# Fitting a nanobody to a BrnT family toxin

The surface this nanobody covers on its target, a BrnT family toxin, is a stretch of beta sheet flanked by helices and loops. Hydrophobic side chains lie across the sheet, with lysines, arginines and a few acidic residues around them.

Toxin sequence: MRITEIIWKERVVEKIAGKHGVSVAEVEEALLSSPVVRKMVKGRVHGEDLYAALAQISSGRYLIVFFINKKRGMALPISARDMDRAERNYYGGHK

Starting nanobody: QVQLVESGGGMVQPGGSLRLSCAASGFTVYDSAMSWVRRAPGKGPEWVSTINPDGDLTSYAESVEGRFTISRDNAKNTLYLQMNSLKPEDTALYYCAKAEIRLFGFGIEYWGQGTQVTVSS

Folding the sequences together gives this model.
Amino acid sequence: MRITEIIWKERVVEKIAGKHGVSVAEVEEALLSSPVVRKMVKGRVHGEDLYAALAQISSGRYLIVFFINKKRGMALPISARDMDRAERNYYGGHK
Amino acid sequence: QVQLVESGGGMVQPGGSLRLSCAASGFTVYDSAMSWVRRAPGKGPEWVSTINPDGDLTSYAESVEGRFTISRDNAKNTLYLQMNSLKPEDTALYYCAKAEIRLFGFGIEYWGQGTQVTVSS
Repeated sequence: MRITEIIWKERVVEKIAGKHGVSVAEVEEALLSSPVVRKMVKGRVHGEDLYAALAQISSGRYLIVFFINKKRGMALPISARDMDRAERNYYGGHK
Repeated sequence: QVQLVESGGGMVQPGGSLRLSCAASGFTVYDSAMSWVRRAPGKGPEWVSTINPDGDLTSYAESVEGRFTISRDNAKNTLYLQMNSLKPEDTALYYCAKAEIRLFGFGIEYWGQGTQVTVSS
């Protein structure tokens, strides 16, 4: 999957910065790199697929970004944070 | 500190309806994914429904889809579960939960004390 554009909701930007200390730039680096991407097995949201992207960004930080695939290379993030232990193990096995 | 207080439970006959409420404090419901989870007598917790922070993304367990509706009122910082067409199988202690989306499972950050729903003829 290739992501070429990221659509932001203001609330998400505020939340990830405030709660997780994650910036827009960090999420964009993660998504526009070669992230490990997994379609979530829990059902669709509004008929659109929910995905997770896992990446280690250039600062060394391990990020997971949950996003809706809006098609045509467009992603709509809904959350982003540091990976937990299971997510880092998954990432290490698939990168 | 985060508190979640459920209310609106009670006894109802099969086919009846109830609306559960969850008053939240210590955080903004708008900023978190929120869930309802239930625990039937002698059973472990069962996920019921989740609503995302914006309220435009909802999901339901197959056993309740079409009968239950999750919603929120951000001005009141309150989460709701409208339960219609109740069945004896819906009898449980219902909890609202502040949840974090994870690749594997859900990270439940906080639980309320629960409100009892009893459906019997």

All structures and outcomes here are computed predictions, untested by experiment. Numbering is sequential along each chain and follows no antibody scheme. Each mutant is built from and compared with the best nanobody so far, called the template.

## 1. Y30D

Q: Tyr30, in the nanobody's CDR1 loop, rests against toxin Arg11. Is predicted binding worse or better with Y30D?

A: Neither, so the template stays. Asp30 makes a backbone hydrogen bond with Arg11, which may offset the lost packing.

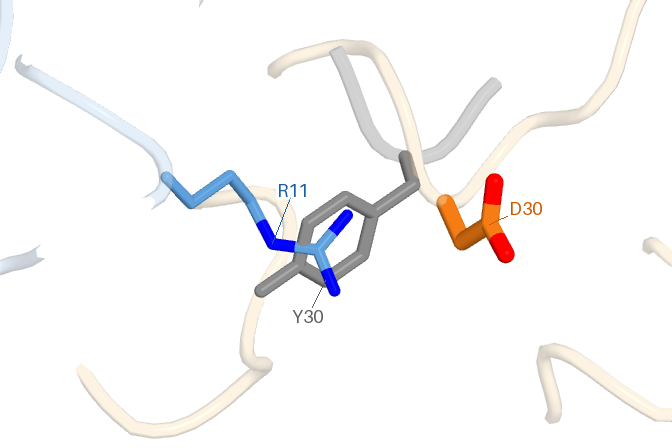
Y30D beside toxin Arg11, with the old side chain gray, the new one orange and the toxin blue. These views use one predicted model apiece and draw its polar contacts as dashes; the description keeps to bonds found in a majority of the models.

## 2. D54N

Q: Consider D54N in CDR2, where Asp54 forms salt bridges with toxin Lys9 and Arg11. Does it raise, lower or preserve predicted binding?

A: It raises it greatly, and this mutant becomes the template. Asn54 makes a backbone hydrogen bond with Lys9 and touches toxin Val12. Nanobody Asp31 now pairs with Arg11, and Pro53 meets toxin Ile78. A neutral amide probably settles beside these hydrophobic residues more easily than a charge does.

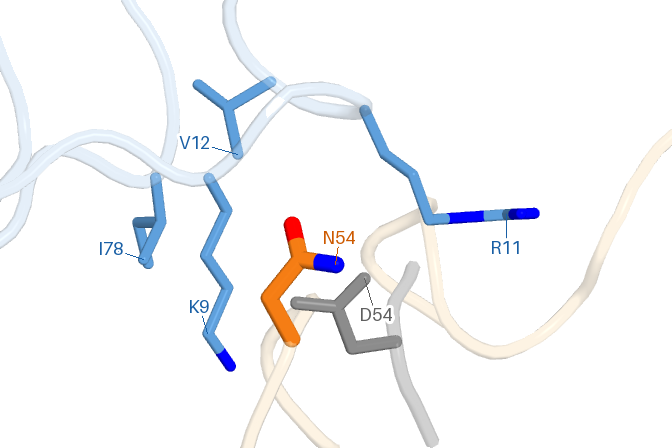
D54N with toxin Lys9, Arg11, Val12 and Ile78.

## 3. S32N

Q: Ser32 in CDR1 has no steady contact with the toxin. Is S32N predicted to bind better than, worse than or the same as the template?

A: Better, and it is carried forward. Asn32 only grazes toxin Lys15 and Lys19. Elsewhere, a salt bridge to toxin Arg44 appears and another to Arg81 disappears, so the contacts offer no clear explanation.

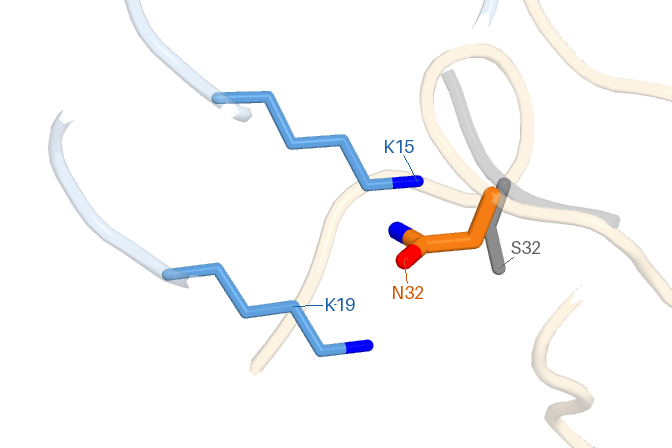
S32N with toxin Lys15 and Lys19.

## 4. E100Y/I101M

Q: In CDR3, Glu100 contacts toxin Lys19, Ser79 and Arg81, while Ile101 sits on toxin Phe66 and Ile78. Is predicted binding worse or better with E100Y/I101M?

A: Much worse. Tyr100 merely brushes Arg81, and Met101 lies against toxin Leu50 and Phe66. Losing the glutamate's salt bridge and hydrogen bond may hurt, but either mutation could be responsible.

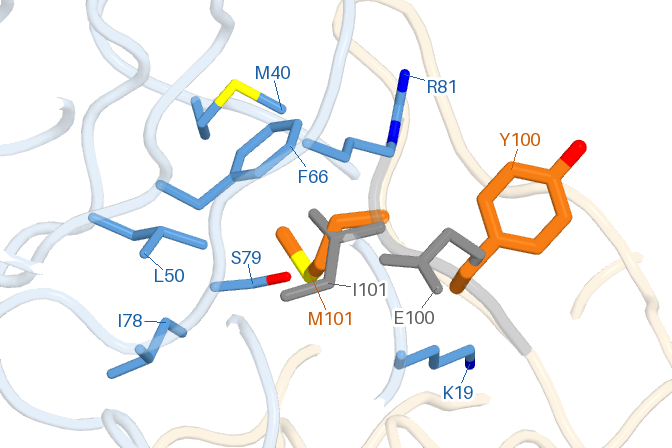
E100Y/I101M with toxin Lys19, Leu50, Phe66, Ile78, Ser79 and Arg81.

## 5. Y30R/D31R

Q: Tyr30 leans on toxin Arg11, and Asp31 forms a salt bridge with it. Does Y30R/D31R raise, lower or preserve predicted binding?

A: It lowers it sharply. Arg30 puts a positive charge near Arg11, Arg31 finds no lasting partner, and CDR2 loses contacts with toxin Lys9 and Ile78. This basic helix probably repels the pair.

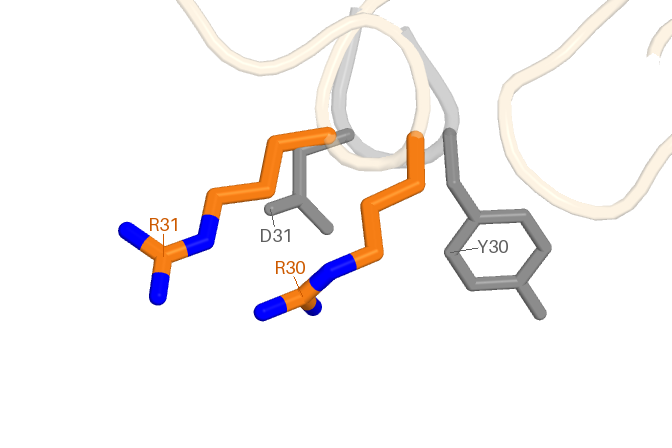
Y30R/D31R, with the template laid onto the mutant's pose.

## 6. L103N

Q: Leu103 in CDR3 nestles among toxin Arg38, Leu54, Glu87 and Tyr90. Is L103N expected to bind better, worse or the same?

A: Far worse. The mutant cannot be placed reliably on the toxin, so its contacts are unknown. The pocket likely needs a hydrophobic occupant.

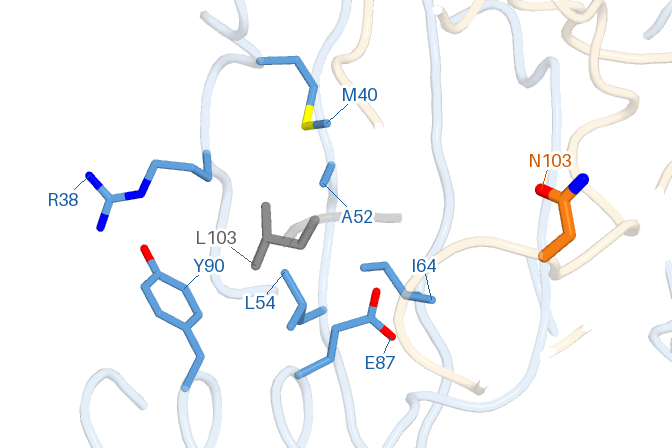
L103N laid onto the template's pose, among toxin Arg38, Leu54, Ile64, Glu87 and Tyr90.

## 7. L57K/E109L

Q: Leu57 in CDR2 touches toxin Gly47, Glu48 and Leu50, and Glu109 in CDR3 pairs with toxin Lys19. Is modelled binding worse or better with L57K/E109L?

A: Much worse. Lys57 lies against toxin Val45 and Leu50, but Leu109 holds nothing steadily. Lys19 loses its salt bridges to nanobody positions 109 and 100, a plausible cause, though this mutant cannot separate the mutations.

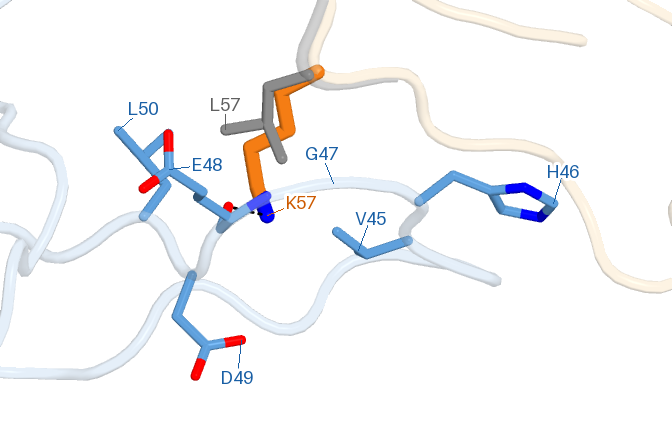
L57K with toxin Val45, Gly47, Glu48 and Leu50.

## 8. R102W

Q: Arg102 in CDR3 forms a salt bridge with toxin Asp84 and lies against the like-charged Arg81. Does R102W raise, lower or preserve predicted binding?

A: It lowers it greatly. The nanobody docks differently, with Trp102 just skimming toxin Ala86. The Asp84 bridge may help set the orientation, outweighing any repulsion from Arg81.

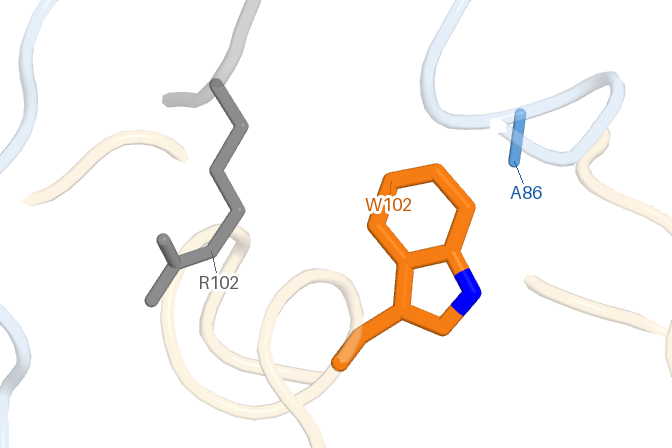
R102W near toxin Ala86, with the template laid onto the mutant's pose.

## 9. S59Y

Q: Ser59 in CDR2 sits against toxin Val45. Is S59Y predicted to be a better, worse or equal binder?

A: Far worse. Tyr59 reaches toxin Val41 and Lys42, while framework residues Tyr60 and Glu62 lose their packing against toxin His46 and Arg44. The ring seems too bulky for this close approach.

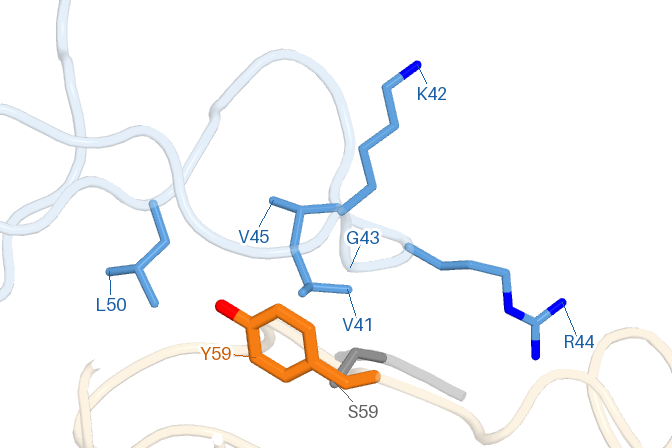
S59Y with toxin Val41, Lys42, Arg44 and Val45.

## 10. D31Q

Q: Asp31 has a salt bridge with toxin Arg11 and a backbone hydrogen bond with Lys15. Is predicted binding worse or better with D31Q?

A: Much worse. Gln31 keeps the hydrogen bond and still touches Arg11, but the salt bridge goes, along with some CDR2 contacts. The negative charge appears to matter, which also fits mutant 5.

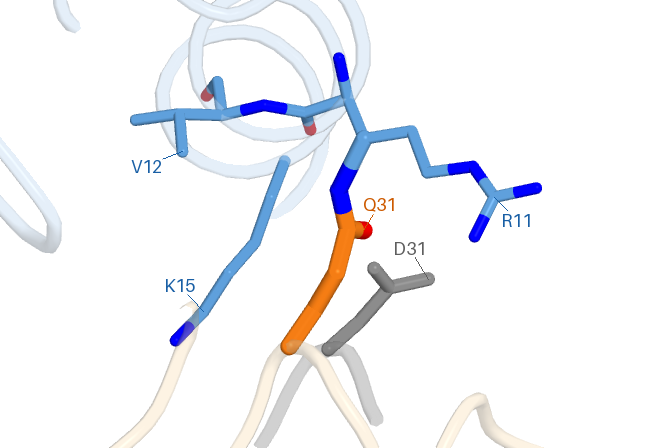
D31Q with toxin Arg11, Val12 and Lys15.

## 11. E109F

Q: Consider E109F, which replaces a glutamate paired with toxin Lys19. Does it raise, lower or preserve computed binding?

A: It lowers it steeply. Phe109 has no stable contact, and nanobody Glu100 shifts its salt bridge from Lys19 to toxin Arg81. As in mutant 7, leaving Lys19 without an acidic partner looks costly.

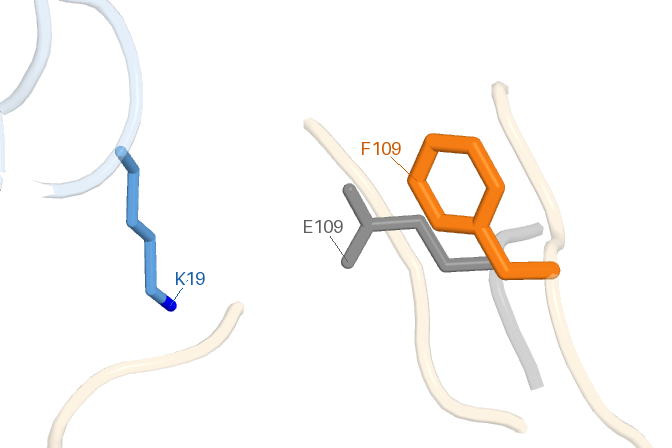
E109F with toxin Lys19.

## 12. N52Y/G55V

Q: In CDR2, Asn52 touches toxin Ile78, and Gly55 has no regular partner. Is N52Y/G55V predicted to bind better, worse or the same?

A: Better, and both mutations join the template. Tyr52 covers toxin Leu50 and Ile78, while Val55 meets toxin Ile68 and Ile78. Burying more of the hydrophobic sheet probably helps, although neither mutation can be credited alone.

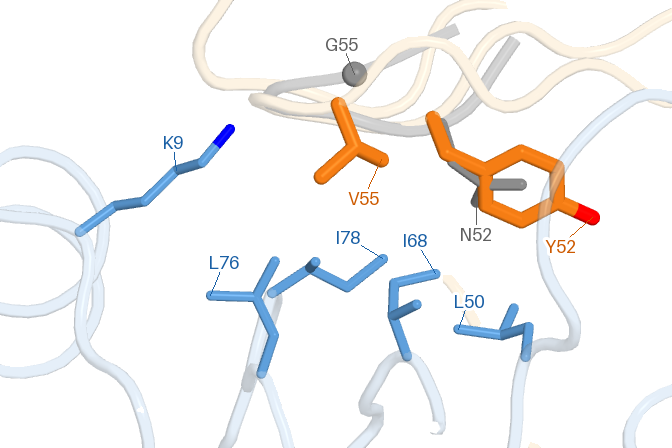
N52Y/G55V with toxin Leu50, Ile68, Leu76 and Ile78.

## 13. L103D

Q: Leu103 now touches toxin Ile64 as well as Arg38, Leu54, Glu87 and Tyr90. Is expected binding worse or better with L103D?

A: Far worse. Asp103 gains a salt bridge with Arg38 but lets go of Leu54 and Tyr90. The bridge apparently cannot repay the cost of burying a charge and losing hydrophobic contact.

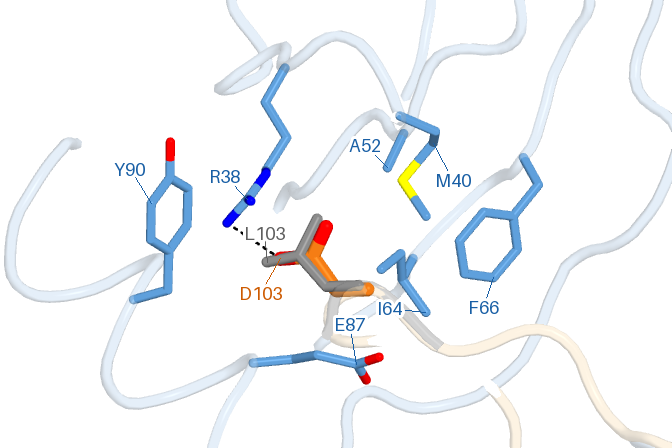
L103D with toxin Arg38, Ile64, Glu87 and Tyr90.

## 14. L57A/L103W

Q: Leu57 rests on toxin Val45, Gly47 and Leu50, and Leu103 occupies the pocket beside toxin Tyr90. Does L57A/L103W raise, lower or preserve predicted binding?

A: It lowers it. Ala57 hardly reaches the toxin. Trp103 extends to toxin Val36, Val37, Ala52 and Ala53, but neighbouring Arg102 loses its bridge to toxin Asp84. The large ring may displace the loop, though the alanine could contribute too.

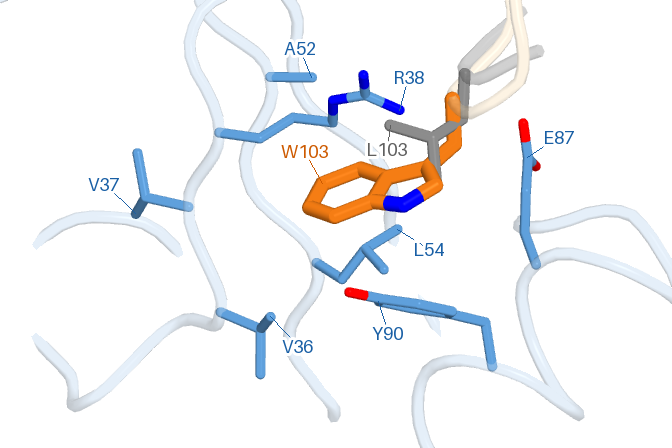
L103W with toxin Val36, Val37, Arg38, Ala52 and Tyr90.

## 15. I101W

Q: Ile101 contacts toxin Phe66 and has a backbone hydrogen bond with Arg81. Is I101W modelled to bind better, worse or the same?

A: Much worse. Trp101 keeps those contacts and adds toxin Leu50 and Ile78, but nanobody Tyr52 and Pro53 come away from Ile78. Tryptophan may be competing with CDR2 for the same space.

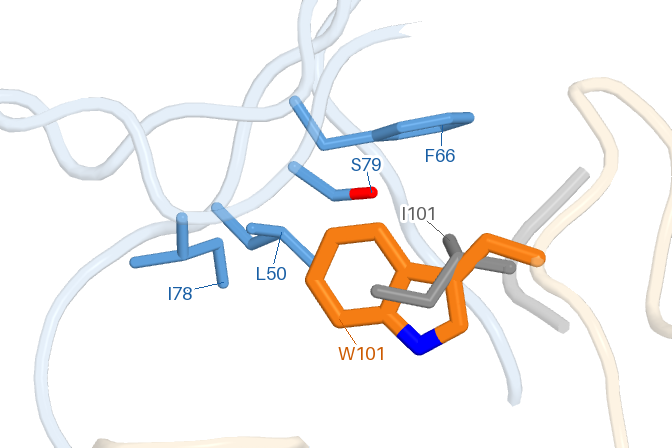
I101W with toxin Leu50, Phe66, Ile78 and Ser79.

## 16. L57S

Q: Leu57 lies across toxin Val45, Gly47 and Leu50. Is predicted binding worse or better with L57S?

A: About the same, and the template keeps leucine. Ser57 hydrogen-bonds to the backbone of toxin Glu48, perhaps making up for the lost packing.

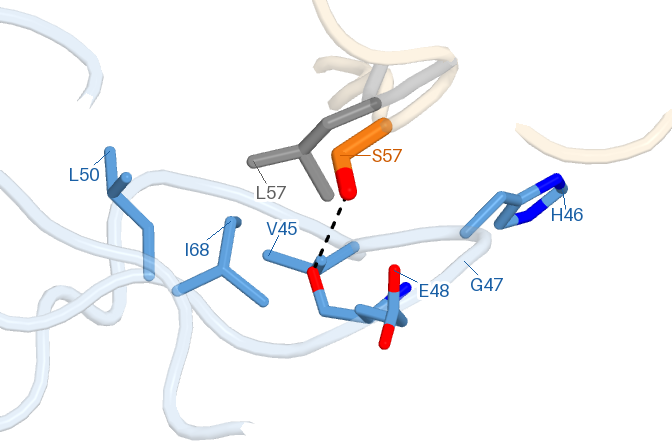
L57S with toxin Val45, Gly47, Glu48 and Leu50.

## 17. D56E/L103I

Q: Asp56 in CDR2 grazes toxin His46 and Gly47, while Leu103 fills its pocket. Does D56E/L103I raise, lower or preserve predicted binding?

A: It roughly preserves it, leaving the template unchanged. Glu56 has no steady partner. Ile103 holds toxin Arg38, Ile64 and Glu87 but loses Leu54 and Tyr90, suggesting that hydrophobic character and size matter more than those particular contacts.

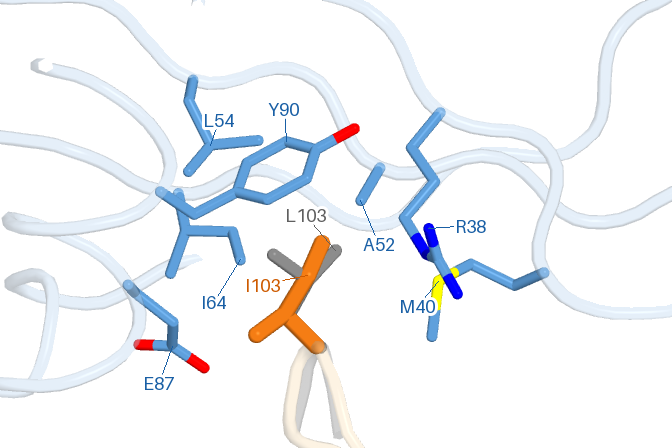
L103I with toxin Arg38, Leu54, Ile64, Glu87 and Tyr90.

## 18. L57V

Q: L57V shortens the side chain that touches toxin Val45, Gly47 and Leu50. Is its predicted binding better, worse or the same?

A: Essentially the same, so it is not adopted. Val57 rests on toxin Glu48 instead. This loop of the toxin seems to accommodate several kinds of side chain.

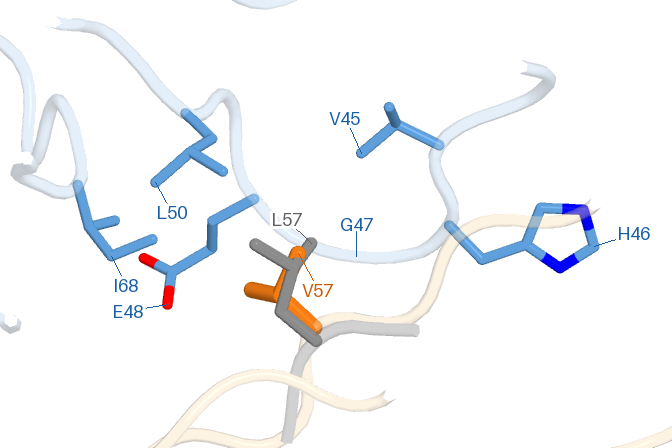
L57V with toxin Val45, Gly47, Glu48 and Leu50.

## What the toxin wants from a binder

The best design carries S32N/N52Y/D54N/G55V. It is predicted to bind far better than the start, with a confidently modelled interface.

Final nanobody: QVQLVESGGGMVQPGGSLRLSCAASGFTVYDNAMSWVRRAPGKGPEWVSTIYPNVDLTSYAESVEGRFTISRDNAKNTLYLQMNSLKPEDTALYYCAKAEIRLFGFGIEYWGQGTQVTVSS

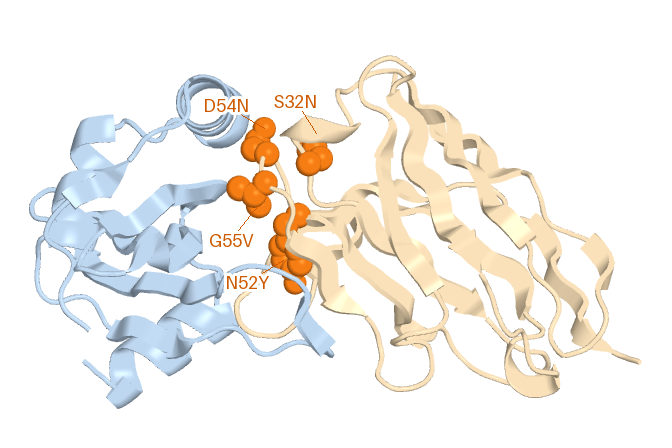
The final complex, with the toxin pale blue, the nanobody pale orange and the mutated side chains as orange spheres.

The predictions favor a hydrophobic centre with carefully sized side chains. In CDR3, that means leucine or isoleucine at 103, in the pocket by toxin Arg38, Ile64 and Glu87, and isoleucine at 101, against toxin Phe66. In CDR2, they favor Tyr52 and Val55 together over toxin Leu50, Ile68 and Ile78, with neutral asparagine at 54. Asparagine is also preferred at 32, for unclear reasons.

Around that centre, they favor keeping specific charge pairs: nanobody Asp31 with toxin Arg11, nanobody Glu109 with toxin Lys19, and nanobody Arg102 with toxin Asp84. Nanobody Glu100 may also matter, but is never changed alone. There is more freedom at position 30, which accepts aspartate, and at 57, which accepts serine or valine.

They disfavor paired arginines facing toxin Arg11, polar or charged residues at 103, and large rings at 59, 101 or 102. On this surface, extra contacts from a bigger side chain tend not to help when its neighbours lose theirs.